# Recognition of a Sphingomonas STAS/SEC14 domain-containing protein by an antibody Fv

Target, a STAS/SEC14 domain-containing protein from an unclassified Sphingomonas, possibly a single domain of it: MNGTFDIVVDADRDLVVMRLAGFFDADTLGRFLAARAVAARQLRCGPNRHLSLTDISAISIQAQDMVAAFGAVLADPSFRSRRLAFVVATSLARVQLRRALGRRIDHDVAFFTDHAAAMRWLLTADARQVAA

Starting Fv, numbered sequentially along VH and along VL: VH: EVQLQESGPSLVKPSQTLSLTCSVTGDSITDGYWSWIRKFPGNKLEYMGYILYDGDTYYHPSLKSRISITRDTSKNQYYLQLNSVTTEDTATYYCARNSFDYWGQGTSVTVSS VL: DIVLTQSPATLSVTPGDSVSLSCRASQSIYNFLHWYQQKSHESPRLLIKYASQSLSGIPSRFSGSGSGTDFTLSINSVETEDFGMYFCQQALFLPRTFGGGTKLEIK

The two are predicted to dock like this:
Amino acid sequence: MNGTFDIVVDADRDLVVMRLAGFFDADTLGRFLAARAVAARQLRCGPNRHLSLTDISAISIQAQDMVAAFGAVLADPSFRSRRLAFVVATSLARVQLRRALGRRIDHDVAFFTDHAAAMRWLLTADARQVAA
Amino acid sequence: EVQLQESGPSLVKPSQTLSLTCSVTGDSITDGYWSWIRKFPGNKLEYMGYILYDGDTYYHPSLKSRISITRDTSKNQYYLQLNSVTTEDTATYYCARNSFDYWGQGTSVTVSS
Amino acid sequence: DIVLTQSPATLSVTPGDSVSLSCRASQSIYNFLHWYQQKSHESPRLLIKYASQSLSGIPSRFSGSGSGTDFTLSINSVETEDFGMYFCQQALFLPRTFGGGTKLEIK
């Protein structure tokens, strides 16, 4: 029932891959943020120069307050990546995520249903910037 | 060691523009985000806004019409400009890094005729 | 804006006393609450983050608890160096907001 997360750093590519699943409560979100901070220290690039892939294809629909909390987390400039790819399973999850990103949606965020496609976009865009 | 230091005038007349500088050493303002916070008489703290590592800004909605936060990356400095000040803008102004783990010493600004 | 209400406004104690300072949020901020200390003529100092996470270099007599809307900073056996102002700050929503502070003073 509680949410789960996994964070992997590929320091050679300045890449953080995160997977979030299930229902998040405040305790799980706090643990995720702490783990993300620890993982970010493995990056070799300066702050905010990393690539980020966030796979939420196994995430449950969250309560509205948790959606707002994720939005606030995404608005936090401390971990903002230079490019961010989301892997989502449903158009509903995409809609909730776009609402959470509201004022922040720009050319540096893209949505995918396929992990490999998301990874290709992140890595190709590193060589040359291409809109999705 | 990260250090932040505020500088600017201690006295500003009403209707004028308050301009402050935050000088940063031991870190680059092109990493993270950099904030202005003020403390009014009576110990009320107010978050004013930030400038990001890439130059984007956020401003408190109540200040948005008269605040500007800018930077000069070659000097590793960022700036506060507050237009059309009144006596209600009398406060100690702080600059702060990221989640406020480092603060400047603060600079006292009085707005009076 | 999220309103943080701190109580009491002033707390007068003798060194060696144990005290609790309260912070209440106008809506749930989960565990996104930080505590700061500010002594006279000094800048604020981060004491506790995320309601209860301790920090390197902060004496162990400081601890935090709570979640949602109700939060507490506890100081076990107050020392003379602890007198000053204490502020809570919510770190979930923009704009960031601060409580009105609690002054800890010698009785």
């Amino acid at each position: 029932m509680n949410g789960t997360f996994d964070i992997v750093v590929d320091a050679d590519r300045d890449l953080v891959v995160m997977r979030l699943a299930g229902f998040f409560d405040a305790d799980t979100l706090g643990r995720f943020l702490a783990a993300r901070a620890v993982a970010a220290r493995q990056l070799r690039c300066g702050p905010n120069r990393h690539l980020s892939l966030t796979d939420i294809s196994a995430i449950s629909i969250q309560a509205q307050d948790m959606v707002a909390a994720f939005g606030a987390v995404l608005a936090d400039p401390s971990f903002r990546s230079r490019r961010l790819a989301f892997v989502v399973a449903t158009s509903l999850a995409r809609v909730q995520l776009r609402r959470a990103l509201g004022r922040r949606i720009d050319h540096d965020v893209a949505f995918f249903t396929d992990h490999a496609a998301a990874m290709r976009w992140l890595l190709t865009a590193d060589a040359r910037q291409v809109a999705a | 060691e990260v250090q932040l230091q505020e500088s600017g005038p201690s006295l500003v007349k009403p209707s004028q523009t308050l301009s402050l500088t935050c000088s940063v050493t031991g870190d680059s303002i092109t990493d993270g985000y950099w904030s202005w916070i003020r403390k009014f008489p009576g110990n009320k703290l107010e978050y004013m806004g930030y400038i990001l590592y890439d130059g984007d800004t956020y401003y408190h909605p109540s200040l948005k019409s008269r605040i500007s936060i800018t930077r000069d990356t070659s000097k590793n400095q960022y700036y506060l400009q507050l237009n059309s000040v009144t006596t209600e803008d009398t406060a100690t102004y702080y600059c702060a890094r990221n989640s406020f783990d480092y603060w400047g010493q603060g600079t006292s600004v009085t707005v009076s005729s | 804006d999220i309103v943080l209400t701190q109580s009491p406004a002033t707390l007068s104690v003798t060194p060696g006393d144990s005290v609790s300072l309260s912070c209440r949020a106008s809506q749930s901020i989960y565990n996104f609450l930080h505590w700061y200390q500010q002594k006279s003529h000094e800048s604020p100092r981060l004491l506790i983050k995320y309601a209860s996470q301790s920090l390197s270099g902060i004496p162990s007599r400081f601890s935090g608890s709570g979640s949602g809307t109700d939060f507490t900073l506890s100081i076990n056996s107050v020392e003379t160096e602890d007198f000053g102002m204490y502020f809570c700050q919510q770190a979930l929503f923009l704009p960031r907001t601060f409580g009105g502070g609690t002054k800890l003073e010698i009785k």

All structures and binding effects here are computed and would need testing by experiment.

## Contacts around target N48 and P77

In the presence of VH D31Q/Y50R, predicted binding appears diminished. In the starting baseline, VH D31 rests against target P47 and VH Y50 against target P77. The variant has no reliable pose. Arginine may be a poor replacement for a ring lying against proline, though either substitution could be responsible.

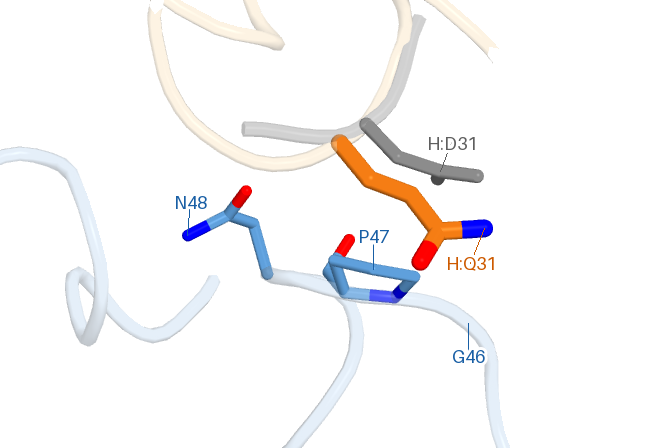
VH D31Q near target G46, P47 and N48, overlaid on the baseline pose, with the old side chain gray, the new one orange and target residues blue. Dashes in these pictures mark polar contacts in a single prediction; the text goes by what most predictions agree on, which may be fewer bonds.

When VH Y50S/VL Y30F/VL F93L is introduced, predicted binding is weakened and the pose becomes uncertain. VH Y50 loses the ring that meets target P77. VL Y30 lies against target A26, M66 and A69 and hydrogen-bonds to the D65 backbone, a bond phenylalanine's side chain cannot make. VL F93 only grazes target A72.

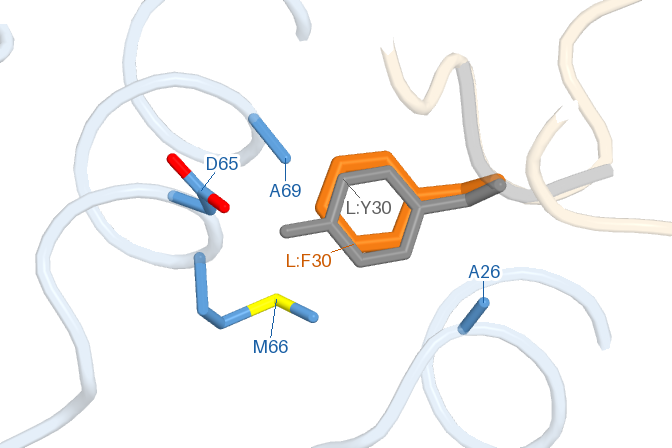
VL Y30F, overlaid on the baseline pose, with target A26, D65, M66 and A69.

Modelled binding after VH G32N is weaker, with no dependable pose. The backbone of VH G32 hydrogen-bonds to target N48. Glycine permits close approach and unusual backbone angles, and this contact may need either.

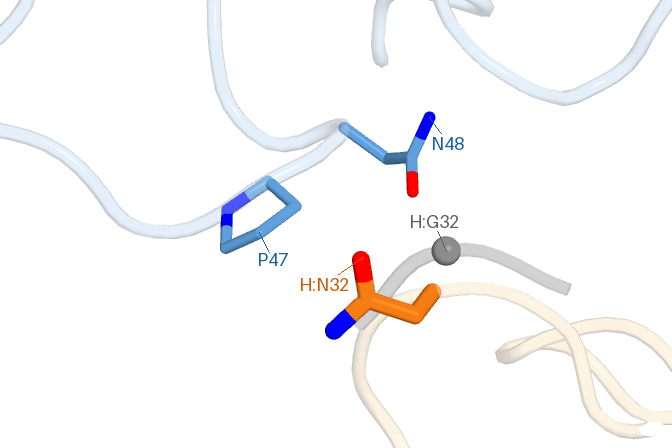
VH G32N beside target P47 and N48.

The predicted effect of VH G32R/VL N31K is a reduction in binding. VL N31 only brushes target G30, while arginine adds bulk and charge where the VH backbone meets target N48. The complex cannot be modelled with confidence.

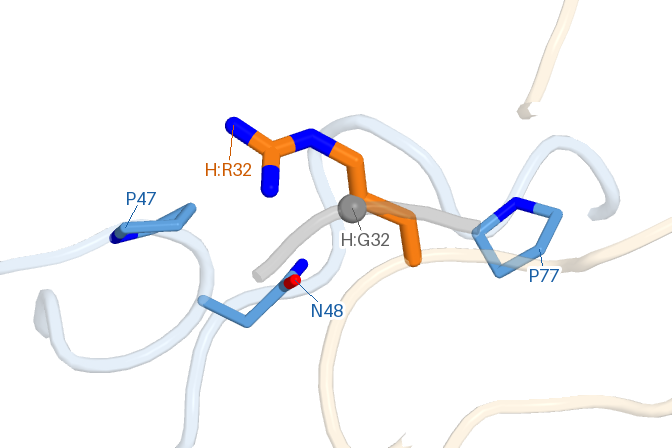
VH G32R with target P47, N48 and P77.

Variant VH G32S/VL Y50L gives a predicted affinity loss and an unresolved pose. VL Y50 has no stable target contact in the baseline, so suspicion falls on the glycine replacement. Even serine may be too much beside target N48.

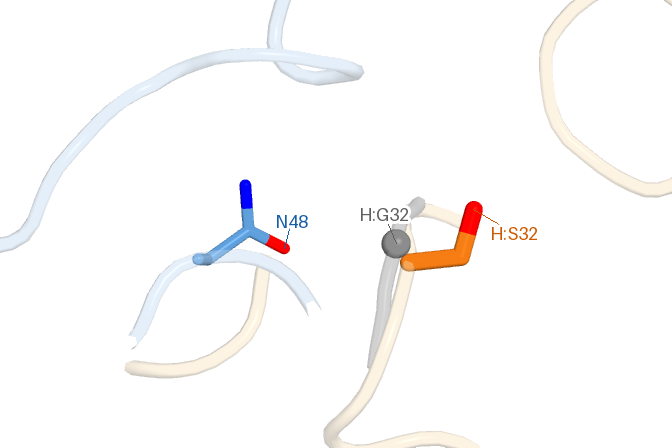
VH G32S, overlaid on the baseline pose, beside target N48.

In the presence of VH Y33K/VH Y50T/VL R96Y, computed binding appears diminished, and the binder's placement is uncertain. Both VH tyrosines cover target P77, with VH Y33 also reaching S78, and neither replacement offers a comparable flat face. The variant also removes the charge of VL R96, which lightly touches target D76.

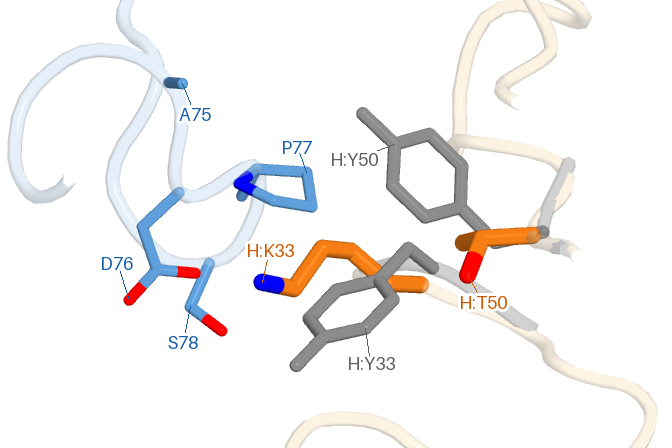
VH Y33K/Y50T, overlaid on the baseline pose, with target A75, D76, P77 and S78.

## Charges around target R49, D76 and R80

When VL R96Q alone is introduced, predicted binding is weakened and no trustworthy pose emerges. Although the arginine's contact with target D76 is marginal, the result suggests that a positive charge near this aspartate matters.

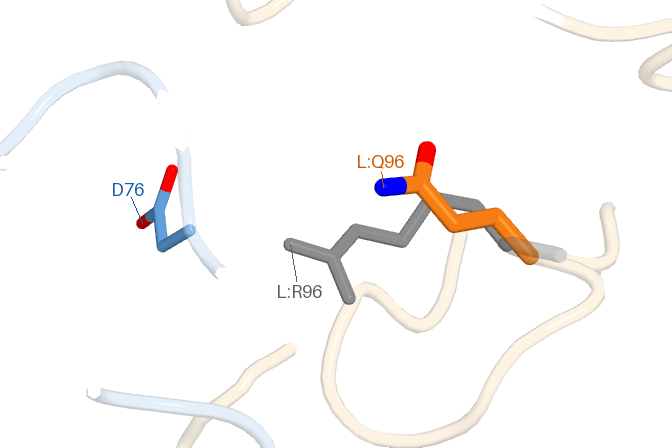
VL R96Q near target D76.

Modelled binding after VH T30D is stronger, and this variant becomes the baseline. Old and new residues alike only graze target R49, so direct contact does not explain the gain. Elsewhere, VH D56 acquires a salt bridge to target R80. Added negative charge plausibly suits this arginine-rich surface.

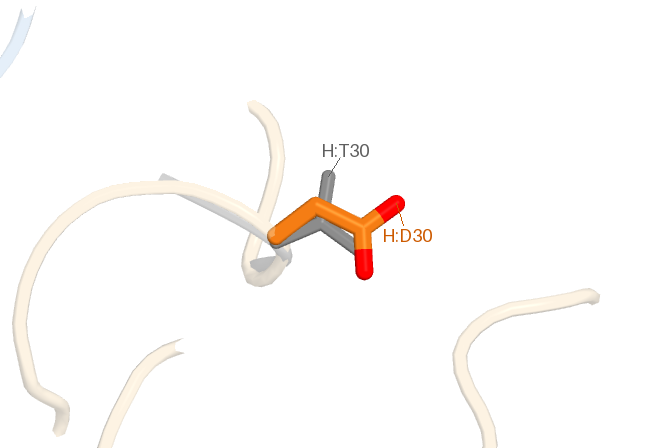
VH T30D, with the earlier binder overlaid on the new pose and no target residue near enough to draw.

The predicted effect of VH L52F/VH S99E/VL R96K is a large improvement, and all three are carried forward. In the preceding baseline, VH L52 packs against target R80, whereas phenylalanine spans N48, P77 and R80. VH E99 keeps the serine's hydrogen bond to target S78 and adds packing there. VL K96 preserves the salt bridge to target D76 that arginine had by then formed.

Nearby, VH D30 now engages target R49 through a salt bridge and a backbone hydrogen bond, and VH D31 meets target G46. The broader reach of phenylalanine is a plausible contributor, but no substitution is isolated.

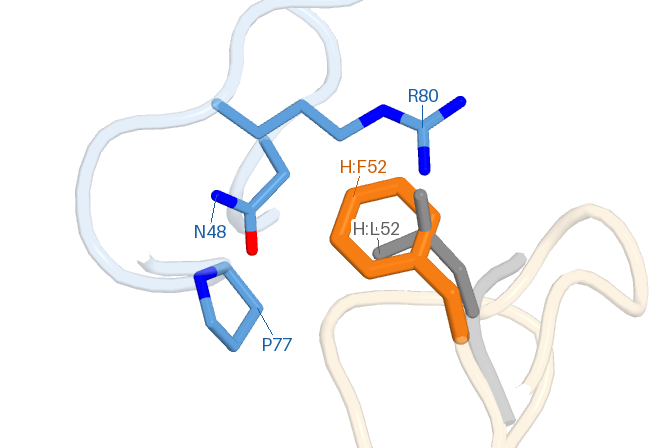
VH L52F among target N48, P77 and R80.

## Aromatic and acidic side chains of the binding loops

Variant VH Y33Q/VL F32Y/VL Y50K gives a large predicted affinity loss, without a credible pose. In the baseline, VH Y33 covers target P77 and S78 and hydrogen-bonds to S78. VL F32 lies against target L33 and F79, and VL Y50 skims F79. Losing the VH ring or bringing polar groups to these hydrophobic residues could each be costly.

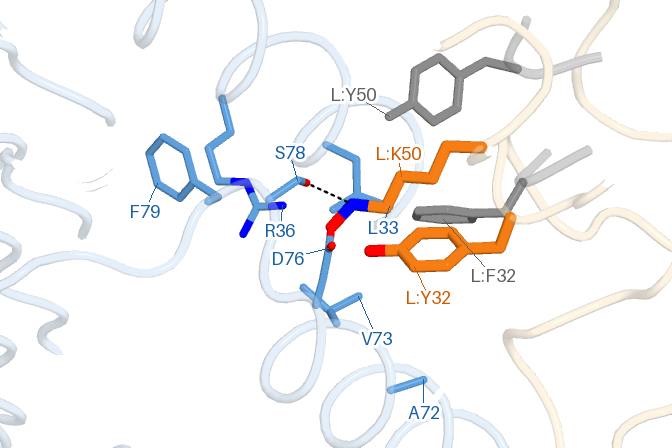
VL F32Y/Y50K with target L33, R36, A72, V73, D76, S78 and F79.

In the presence of VH Y53K, predicted binding appears diminished. Lysine keeps the tyrosine's packing and hydrogen bond at target N48, but trades packing on R49 for a like charge beside it. VH D30 loses its salt bridge to target R49, VH D31 its contact with G46, and VH G32 its backbone bond with P47. Repulsion probably unsettles this region, outweighing new packing between VL L92 and target V73.

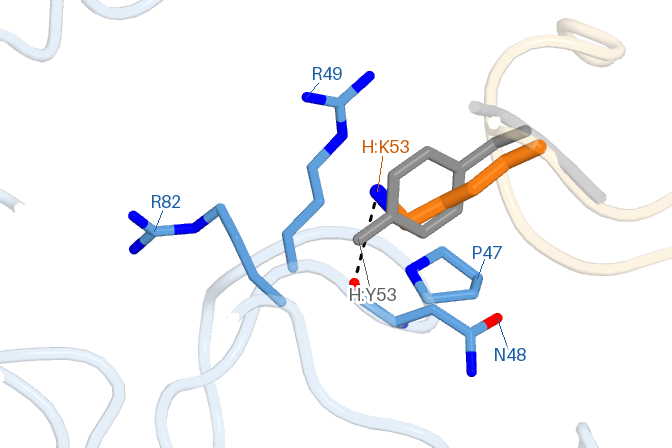
VH Y53K with target P47, N48, R49 and R82.

When VH D56E is introduced, predicted binding is left essentially unchanged, and the baseline retains aspartate. Both acids form a salt bridge with target R80, suggesting that charge matters more than length here.

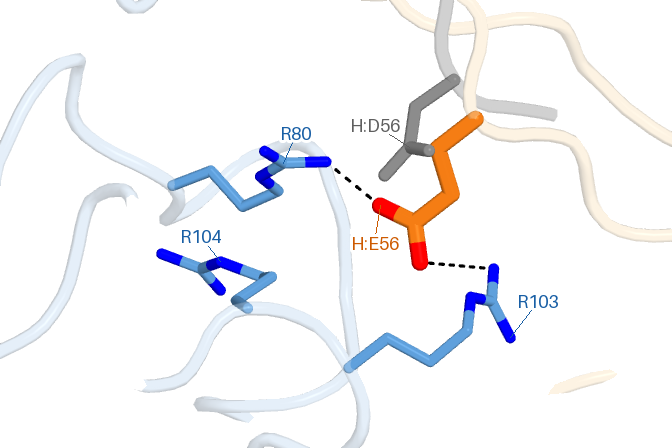
VH D56E near target R80, R103 and R104.

Modelled binding after VH D56Y/VH E99Q/VL Y50F is much weaker. Tyrosine replaces the salt bridge to target R80 with a glancing contact. VH Q99 keeps the glutamate's hydrogen bond and packing at target S78, while VL F50 loses the tyrosine's faint touch on F79. The missing salt bridge is the clearest candidate, although the substitutions are not separated.

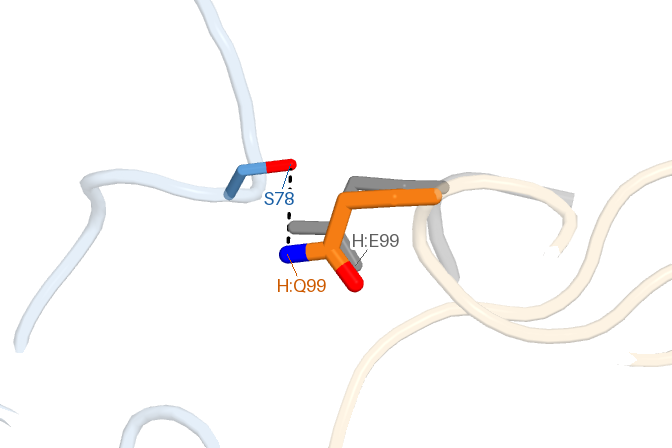
VH E99Q beside target S78.

The predicted effect of VH Y53Q/VH D56Y/VL F93I is a large reduction in binding, leaving the pose in doubt. The variant removes the ring against target N48 and R49, the acid paired with R80, and the ring against A72. Both variants containing VH D56Y fare badly, consistent with a need for negative charge there.

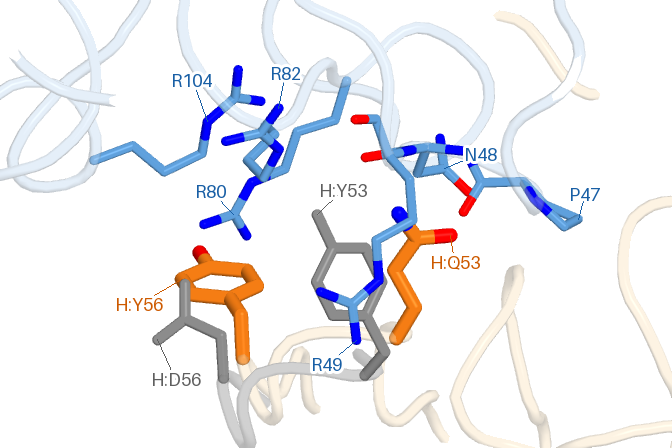
VH Y53Q/D56Y, overlaid on the baseline pose, with target P47, N48, R49, R80, R82 and R104.

## The helix at target L33 and the loop at P47

Variant VL F32A/S54K gives a large predicted affinity gain and becomes the baseline. VL F32 packs against target L33 and F79, whereas alanine only skims L33. However, VL N31 now packs on target G30 and hydrogen-bonds to its backbone, and VL Y50 settles against target L33. Removing the ring may let these neighbors approach the helix. Neither residue at VL 54 makes a stable contact, but a contribution from lysine cannot be excluded.

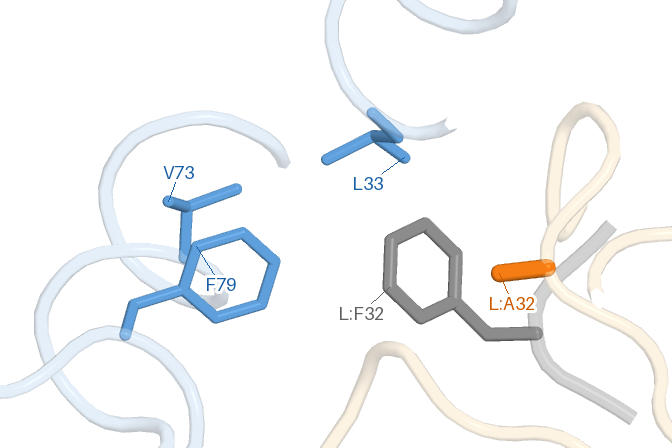
VL F32A with target L33, V73 and F79.

In the presence of VH D31A/Y33F/Y53S, predicted binding appears diminished. VH A31 still touches target P47 but loses the aspartate's contact with G46 and salt bridge to R49. VH F33 keeps the packing on target P77 and S78 without the hydrogen bond. VH S53 gives up the tyrosine's hold on target N48 and R49.

VH D30 also loses its salt bridge to target R49, and VH E99 comes near the like-charged target D76. A backbone hydrogen bond gained between VH G32 and target N48 apparently cannot compensate.

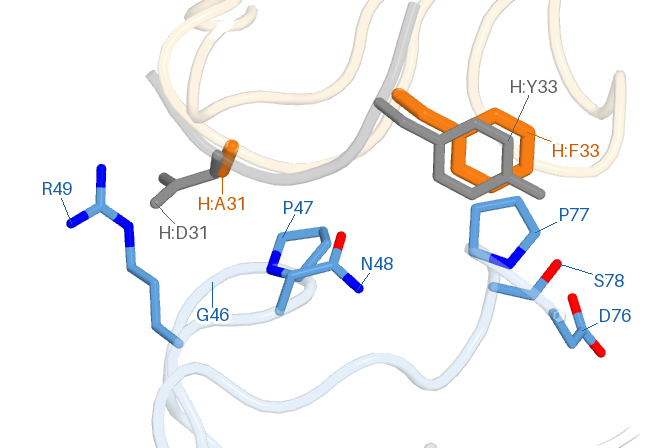
VH D31A/Y33F with target G46, P47, N48, R49, D76, P77 and S78.

## What the target asks of a binder

The best design carries VH T30D/L52F/S99E and VL F32A/S54K/R96K. It has a confidently modelled interface and is predicted to bind far better than the starting Fv.

Final sequence: VH: EVQLQESGPSLVKPSQTLSLTCSVTGDSIDDGYWSWIRKFPGNKLEYMGYIFYDGDTYYHPSLKSRISITRDTSKNQYYLQLNSVTTEDTATYYCARNEFDYWGQGTSVTVSS VL: DIVLTQSPATLSVTPGDSVSLSCRASQSIYNALHWYQQKSHESPRLLIKYASQKLSGIPSRFSGSGSGTDFTLSINSVETEDFGMYFCQQALFLPKTFGGGTKLEIK

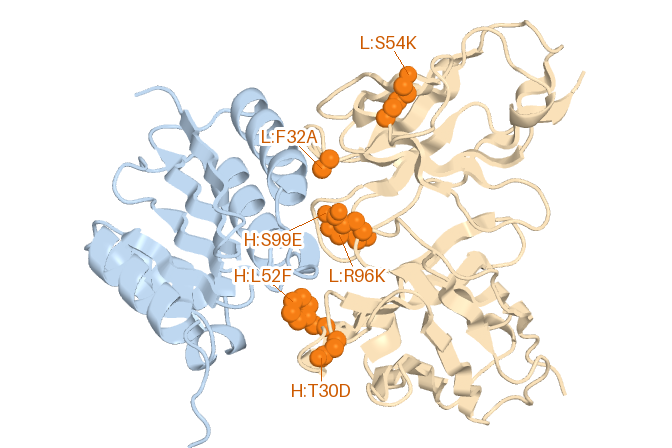
The whole final complex, with the target pale blue, the binder pale orange and side chains that differ from the start as orange spheres.

The predictions favor complementary charge at the target's loops: acids at VH 30 and 31 for target R49, acids at VH 54 and 56 for target R80, and lysine or arginine at VL 96 for target D76. They also favor aromatic rings at VH 33, 50 and 52 around target P77, tyrosine at VH 53 against target N48 and R49, and glycine at VH 32. Target S78 is served by hydrogen bonds from VH Y33 and E99.

Along the target's helices, the favored design places VL Y30 against A26, L29, M66 and A69, and VL L92 and F93 against A72. A small residue at VL 32 appears to let VL N31 and Y50 reach target G30 and L33.

The predictions argue against a side chain at VH 32, positive charge at VH 53 and a neutral residue at VL 96. With less certainty, because those substitutions come in combinations, they also discourage removing the acid at VH 56 or the rings around target P77.